Biochemist: The target is a bacterial CRM domain-containing protein: MTLNKAQLKTLKQLSHHLEPIILMGGKGLTEAVHKEIDLALDSHELIKIKLSSKEKAEKELLAETICKKHDATLIAQIGHVITIYRKSQKPSDSEGA

The starting nanobody, numbered sequentially along its chain, is: QVQLVESGGGLVQAGGSLRLSCAASGFTGSIYRMHWYRQAPGKEREWVAAIKWKDGSTHYADSVKGRFTISRDNAKNTVYLQMNSLKPEDTAVYYCNVVEEGSWGYLEDYWGQGTQVTVSA

Backbone model:
């Protein structure tokens, strides 16, 4: 999904007050962390993730990996925290059945 | 340290039901979410269902929606998976995964050893 400049500016503004909802632990970007990211994007669309790496190049690779895997757009990256966006195509994953 | 004990697997005929349990212990933080995954022989492990510990909200893979129900017992730190209308393609080792949240909010996850579910035609 491609966002125009106005959409990006709006999302950056909305994200300023958000706290990271996913803080990566010592095991890093595990299968379970990937699933947590997917569920968080479905629930909130715009989230912050605190990355586990202190190395600039590794942080950039992690951000790219996460965005590609989850079809998400990188909105901002400040220090160890990235802000990503994915428009939800469904309501909650919980079914009303 | 963190231990997950799965139970409830077995052999069942297509159309039948099984109930899996997973009891968690040994964590120093709090349970954030518990998941069920499964792995069929020769295939990659796939996510099945999850329940957020605090509010009980649930999520399901499309392949199991309407047939499987995840639930929890907060007092026992136990998650359940009720599997109904079972199909041969549900045959797999089912794994419990707990996502623990530490005091600073960092997430760590742990796996159980798995329990075999076999669904005969």
């Amino acid at each position: 999904m491609t966002l125009n400049k106005a959409q990006l500016k709006t999302l950056k503004q909305l994200s300023h007050h958000l706290e990271p909802i996913i803080l990566m632990g010592g095991k890093g970007l595990t299968e379970a962390v990937h699933k947590e990211i997917d569920l968080a994007l479905d629930s909130h669309e715009l989230i912050k993730i605190k990355l586990s790496s202190k190395e600039k190049a590794e942080k950039e690779l992690l951000a790219e990996t996460i965005c590609k895997k989850h079809d998400a757009t990188l909105i901002a990256q400040i220090g160890h925290v990235i802000t990503i966006y994915r428009k939800s195509q469904k309501p909650s994953d919980s079914e009303g059945a | 340290q963190v231990q997950l004990v799965e139970s409830g697997g077995g052999l069942v005929q297509a159309g039948g039901s099984l109930r899996l349990s997973c009891a968690a212990s040994g964590f120093t933080g709090s349970i954030y979410r518990m998941h069920w995954y499964r792995q069929a022989p020769g295939k990659e492990r796939e996510w099945v269902a999850a329940i957020k510990w605090k509010d009980g909200s649930t999520h399901y893979a499309d392949s199991v929606k309407g047939r499987f129900t995840i639930s929890r017992d907060n007092a026992k730190n136990t998650v359940y998976l009720q599997m109904n209308s079972l199909k041969p393609e549900d045959t797999a080792v089912y794994y419990c995964n707990v996502v623990e949240e530490g005091s600073w909010g960092y997430l760590e996850d742990y796996w159980g050893q798995g329990t075999q579910v076999t669904v005969s035609a």

Structural biologist: Every structure and every change in binding discussed here is computed rather than measured.

Biochemist: Would you expect V to D at position 99 to help the binder engage the target?

Structural biologist: No, it should hinder engagement severely. V99, in CDR3, rests against the target's E36, and with aspartate no reliable complex emerges. Placing one negative charge beside another is a likely cause.

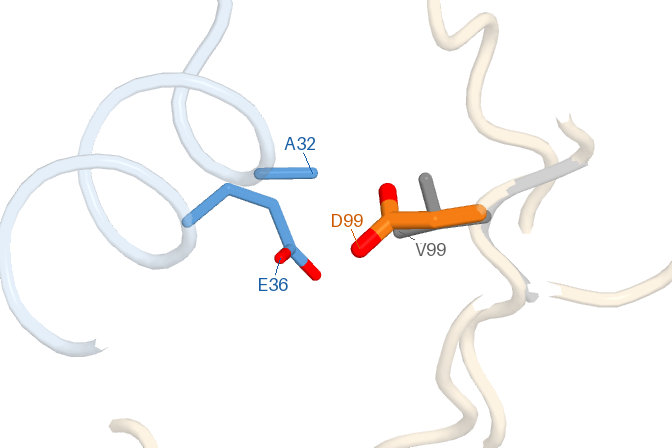
V to D at position 99 overlaid on the earlier pose near target A32 and E36, with the old side chain gray, the new one orange and target residues blue. These views use one predicted model apiece and draw its polar contacts as dashes; a bond that most other predictions lack is treated as absent in the text.

Biochemist: Does E to W at position 108 make binding tighter or looser?

Structural biologist: Much looser, by prediction. This CDR3 glutamate lies against target G25 and hydrogen bonds to the backbone of G26. Tryptophan leaves the docking uncertain, perhaps because its bulky ring cannot accept that bond.

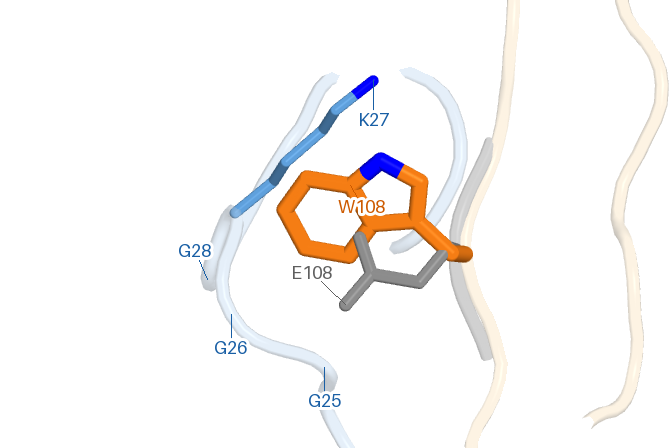
E to W at position 108, overlaid near target G25 to G28.

Biochemist: Is binding preserved, improved or reduced by V to L at position 99?

Structural biologist: Preserved, in the model. Leucine touches target E36 as valine does. The binder's Y32 gains a hydrogen bond to E36, while its H35 loses one and its R33 stops packing there. The exchanges seem to cancel, and valine stays.

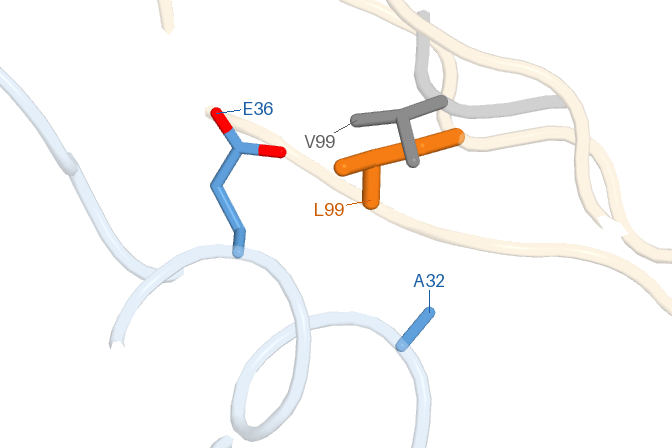
V to L at position 99, with target A32 and E36.

Biochemist: Should H to F at position 35 help?

Structural biologist: No, it is expected to hurt badly. The binder's H35, in CDR1, leans on target K35 and hydrogen bonds to E36. Phenylalanine keeps a ring but lacks the nitrogens for that bond, which may be why no convincing pose forms.

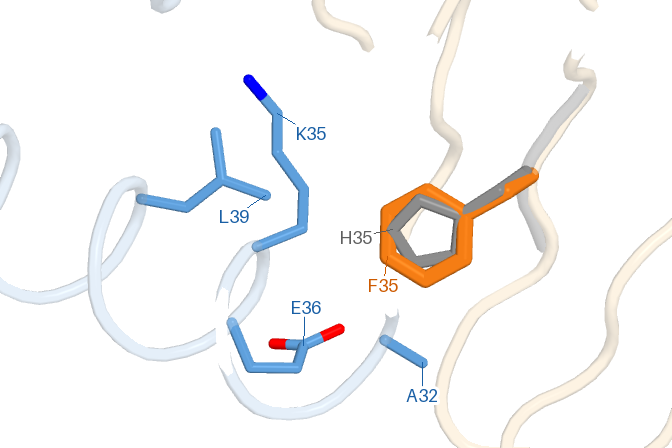
H to F at position 35, with target A32, K35, E36 and L39.

Biochemist: Tighter or looser with W to G at position 104?

Structural biologist: Tighter, the prediction says, so this becomes the best design so far. Both residues only graze target L23, and the contacts don't explain the gain. Glycine might let CDR3 bend more comfortably.

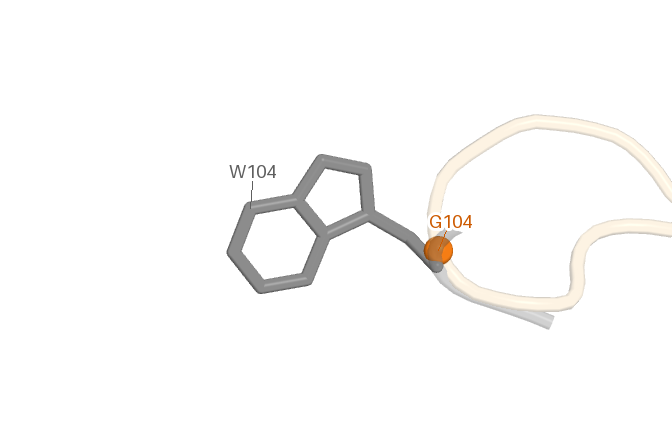
W to G at position 104, with no target residue close enough to draw.

Biochemist: With G104 carried forward, how does binding fare after Y to F at position 106?

Structural biologist: Predicted binding is greatly reduced. Y106, in CDR3, sits against target L23 and G25 and hydrogen bonds to K50. With phenylalanine the binder shifts and this residue has no lasting contact. Only a hydroxyl is removed, so that group probably helps anchor the loop.

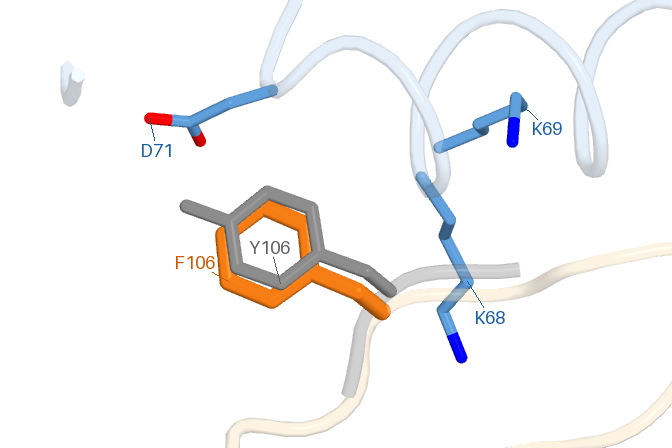
Y to F at position 106, overlaid near target K68, K69 and D71.

Biochemist: Would G to E at position 105 aid engagement?

Structural biologist: No, it should be a major hindrance. G105 only brushes target L23, yet glutamate gives no dependable pose. So slight a contact explains little, though CDR3 may need glycine's flexibility here.

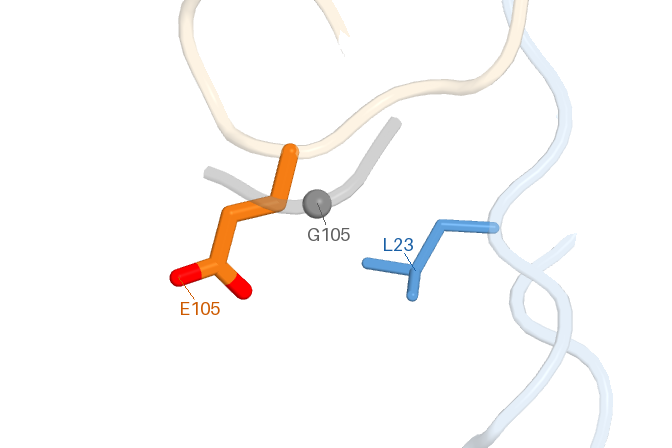
G to E at position 105, with target L23.

Biochemist: Does E to D at position 108 tighten or loosen the hold?

Structural biologist: It is predicted to tighten it, giving a new best design so far. Aspartate keeps the contacts with target G25 and G26, and adds both packing against K27 and a hydrogen bond to its backbone. The binder's Y110 now meets K27 too. The shorter side chain seems to place its carboxylate better for this loop's backbone NH groups.

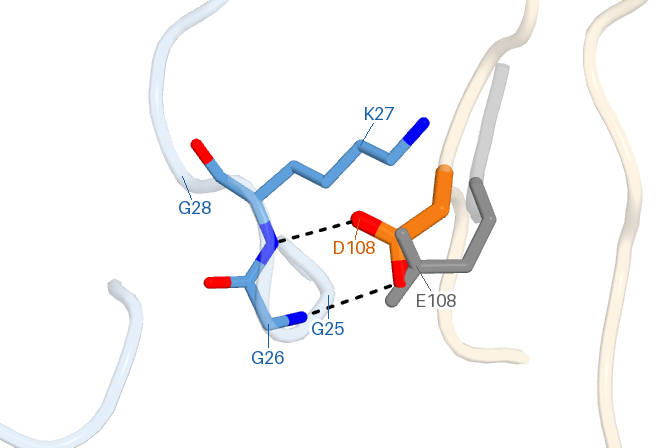
E to D at position 108, with target G25 to G28.

Biochemist: Keeping G104 and D108, what does R to T at position 33 do to binding?

Structural biologist: It sharply reduces it in the model. R33, in CDR1, lies against target E36 and L39 and forms a salt bridge with E36. Threonine makes no stable contact, and the binder docks differently. It presumably lacks both the reach and the charge.

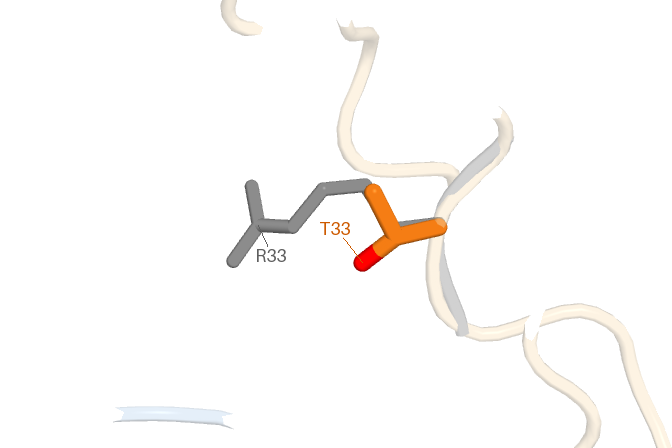
R to T at position 33, overlaid, with no target residue close enough to draw.

Biochemist: Would you expect D to Q at position 109 to help?

Structural biologist: No, it should do considerable harm. D109, in CDR3, hydrogen bonds to target T30, touches A32 and uses its own backbone to bond with K27. Glutamine instead bonds to the backbone of target L29, in a different pose. A longer, neutral side chain apparently cannot reproduce aspartate's fit.

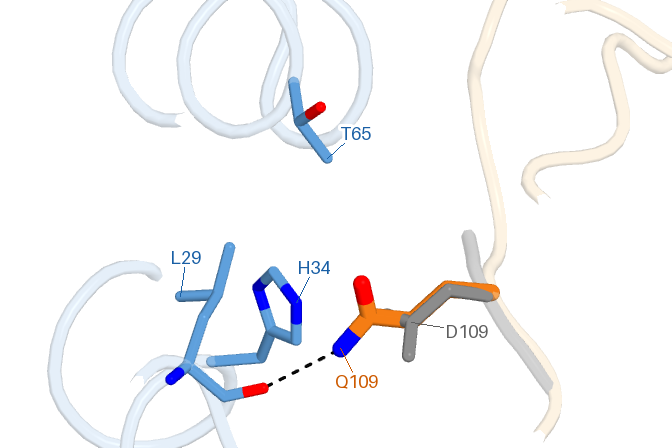
D to Q at position 109, overlaid near target L29, H34 and T65.

Biochemist: Is the variant with L to R at position 107 tighter or looser?

Structural biologist: Far looser, as computed. L107, in CDR3, pairs backbone to backbone with target L23 and G25, and with arginine the complex cannot be placed reliably. Arginine could make the same backbone bonds in principle, so I suspect its long, charged side chain disturbs the pairing.

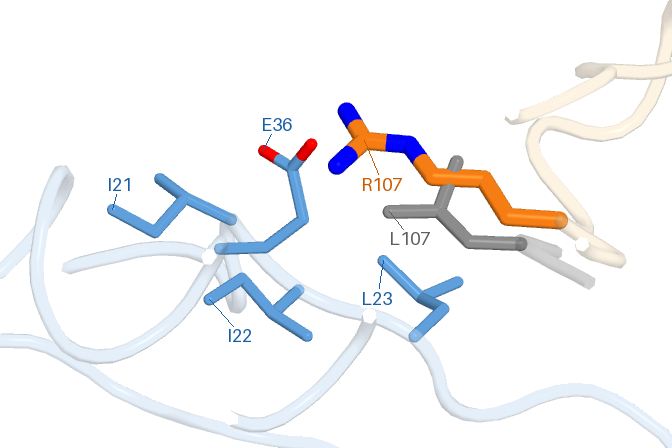
L to R at position 107, overlaid near target I21, I22, L23 and E36.

Biochemist: Does Y to N at position 110 preserve, improve or reduce binding?

Structural biologist: A large reduction is predicted. Y110, in CDR3, rests on target K27. Asparagine holds no consistent contact and the pose moves. An aromatic ring probably offers lysine's long chain a surface that a small amide cannot.

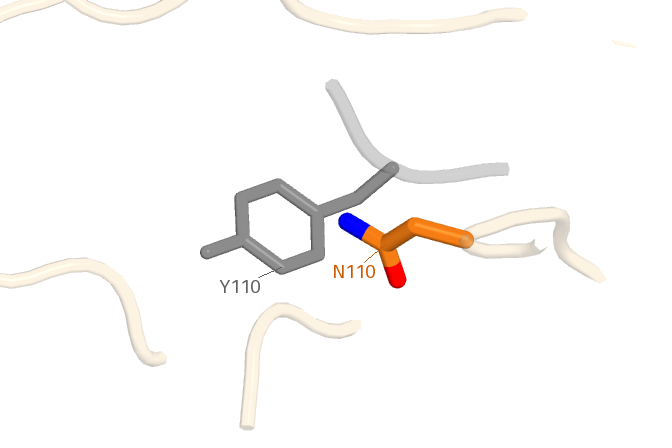
Y to N at position 110, overlaid, with no target residue close enough to draw.

Biochemist: Might D to F at position 109 help the binder engage?

Structural biologist: No, modelled engagement is much worse. No trustworthy pose remains to replace aspartate's contacts with target K27, T30 and A32. Phenylalanine's side chain cannot hydrogen bond to T30 and may be too large for the space.

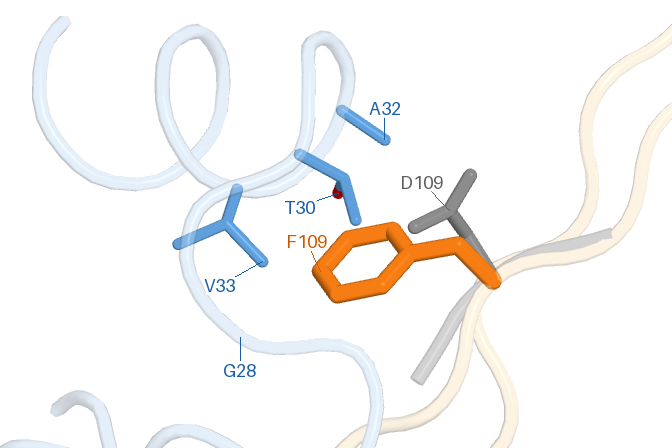
D to F at position 109, overlaid near target G28, T30, A32 and V33.

Biochemist: Does R to Y at position 33 give tighter or looser binding?

Structural biologist: Much looser binding is expected. The salt bridge to target E36 goes, and the binder relocates, with tyrosine touching target L61 and E64 and hydrogen bonding to the latter. Both a small and a large neutral residue lose the original pose, suggesting that the positive charge matters.

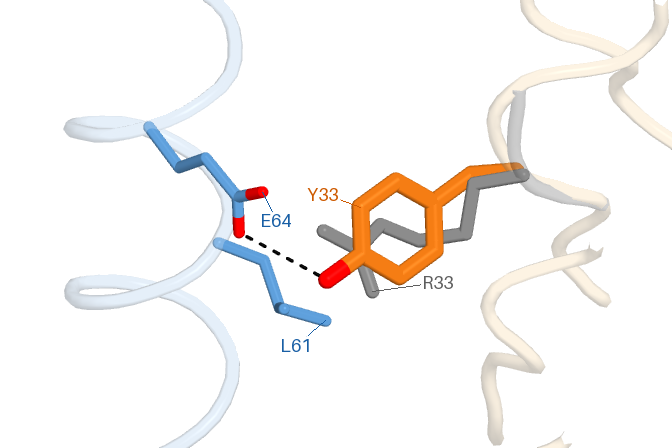
R to Y at position 33, overlaid near target L61 and E64.

Biochemist: Is binding preserved, improved or reduced by K to R at position 52?

Structural biologist: Improved, by prediction, making this the best design so far. Neither residue at this CDR2 position keeps in contact with the target, so the contacts offer no explanation.

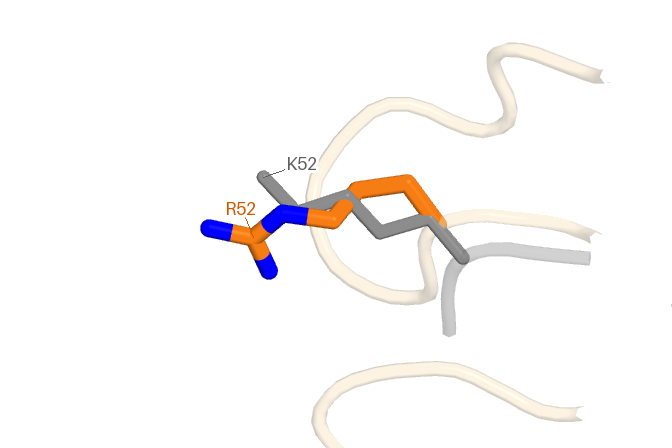
K to R at position 52, with no target residue close enough to draw.

Biochemist: With R52 kept as well, should D to W at position 109 help?

Structural biologist: No, it should hinder engagement greatly. The contacts with target K27, T30 and A32 give way to a different pose, with tryptophan against target H34, T65 and K69. Like glutamine and phenylalanine, it is larger than aspartate and uncharged, so size, charge or both could be responsible.

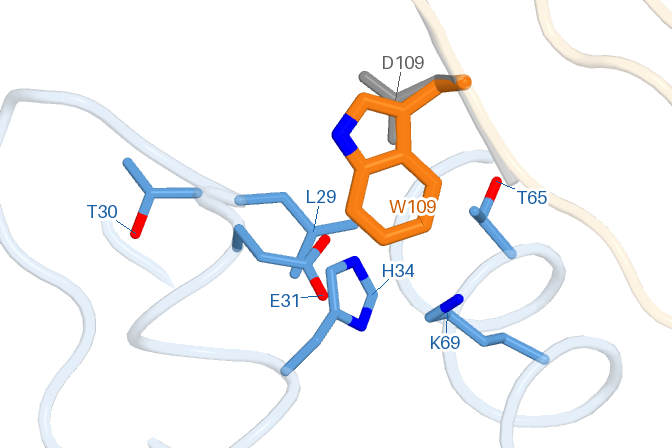
D to W at position 109, overlaid near target residues including T30, H34, T65 and K69.

Biochemist: Tighter or looser with Y to H at position 106?

Structural biologist: Looser in the model, though less drastically than with phenylalanine. Histidine still touches target L23 and picks up M24, but loses G25 and K50, including the hydrogen bond. Both substitutes lack tyrosine's hydroxyl, which supports a role for its bond to K50.

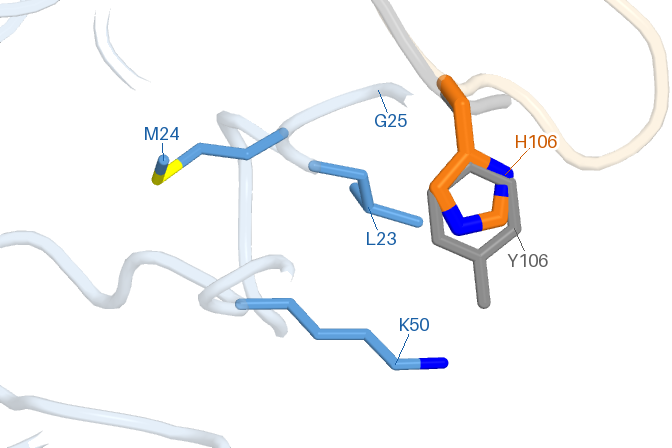
Y to H at position 106, with target L23, M24, G25 and K50.

Biochemist: Which design comes out best overall?

Structural biologist: The one combining W to G at position 104, E to D at position 108 and K to R at position 52. It has a confidently modelled interface and is predicted to bind far better than the start. Its sequence is: QVQLVESGGGLVQAGGSLRLSCAASGFTGSIYRMHWYRQAPGKEREWVAAIRWKDGSTHYADSVKGRFTISRDNAKNTVYLQMNSLKPEDTAVYYCNVVEEGSGGYLDDYWGQGTQVTVSA

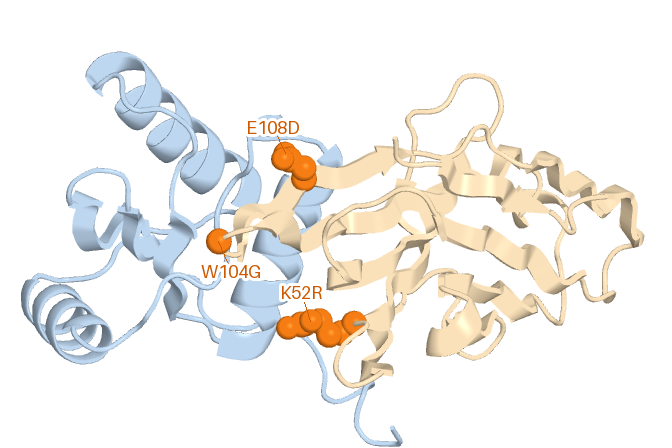
The whole final complex, with the target pale blue, the binder pale orange and the side chains that differ from the start as orange spheres.

Biochemist: What does this target want from a binder?

Structural biologist: The predictions favor a CDR3 that follows the target's loop from L23 to T30. That means tyrosine at 106 to reach target K50, leucine at 107 with its backbone paired, short acidic side chains at 108 and 109 for hydrogen bonds, and an aromatic ring at 110 against target K27. Glycine is favored at 104 and 105, and arginine at 52, for reasons the contacts leave open.

On the target's helix, E36 is best met by the binder's positive R33 and hydrogen-bonding H35, with nonpolar valine or leucine at 99. The binder's framework residues Y37, R45 and W111 meet target E31, and W47 meets target K35, though no round tests them.

The predictions argue against an acid at 99 or 105, arginine at 107, bulky neutral residues at 108 or 109, a small side chain at 110, and losing the charge at 33 or the hydrogen-bonding groups at 35 and 106.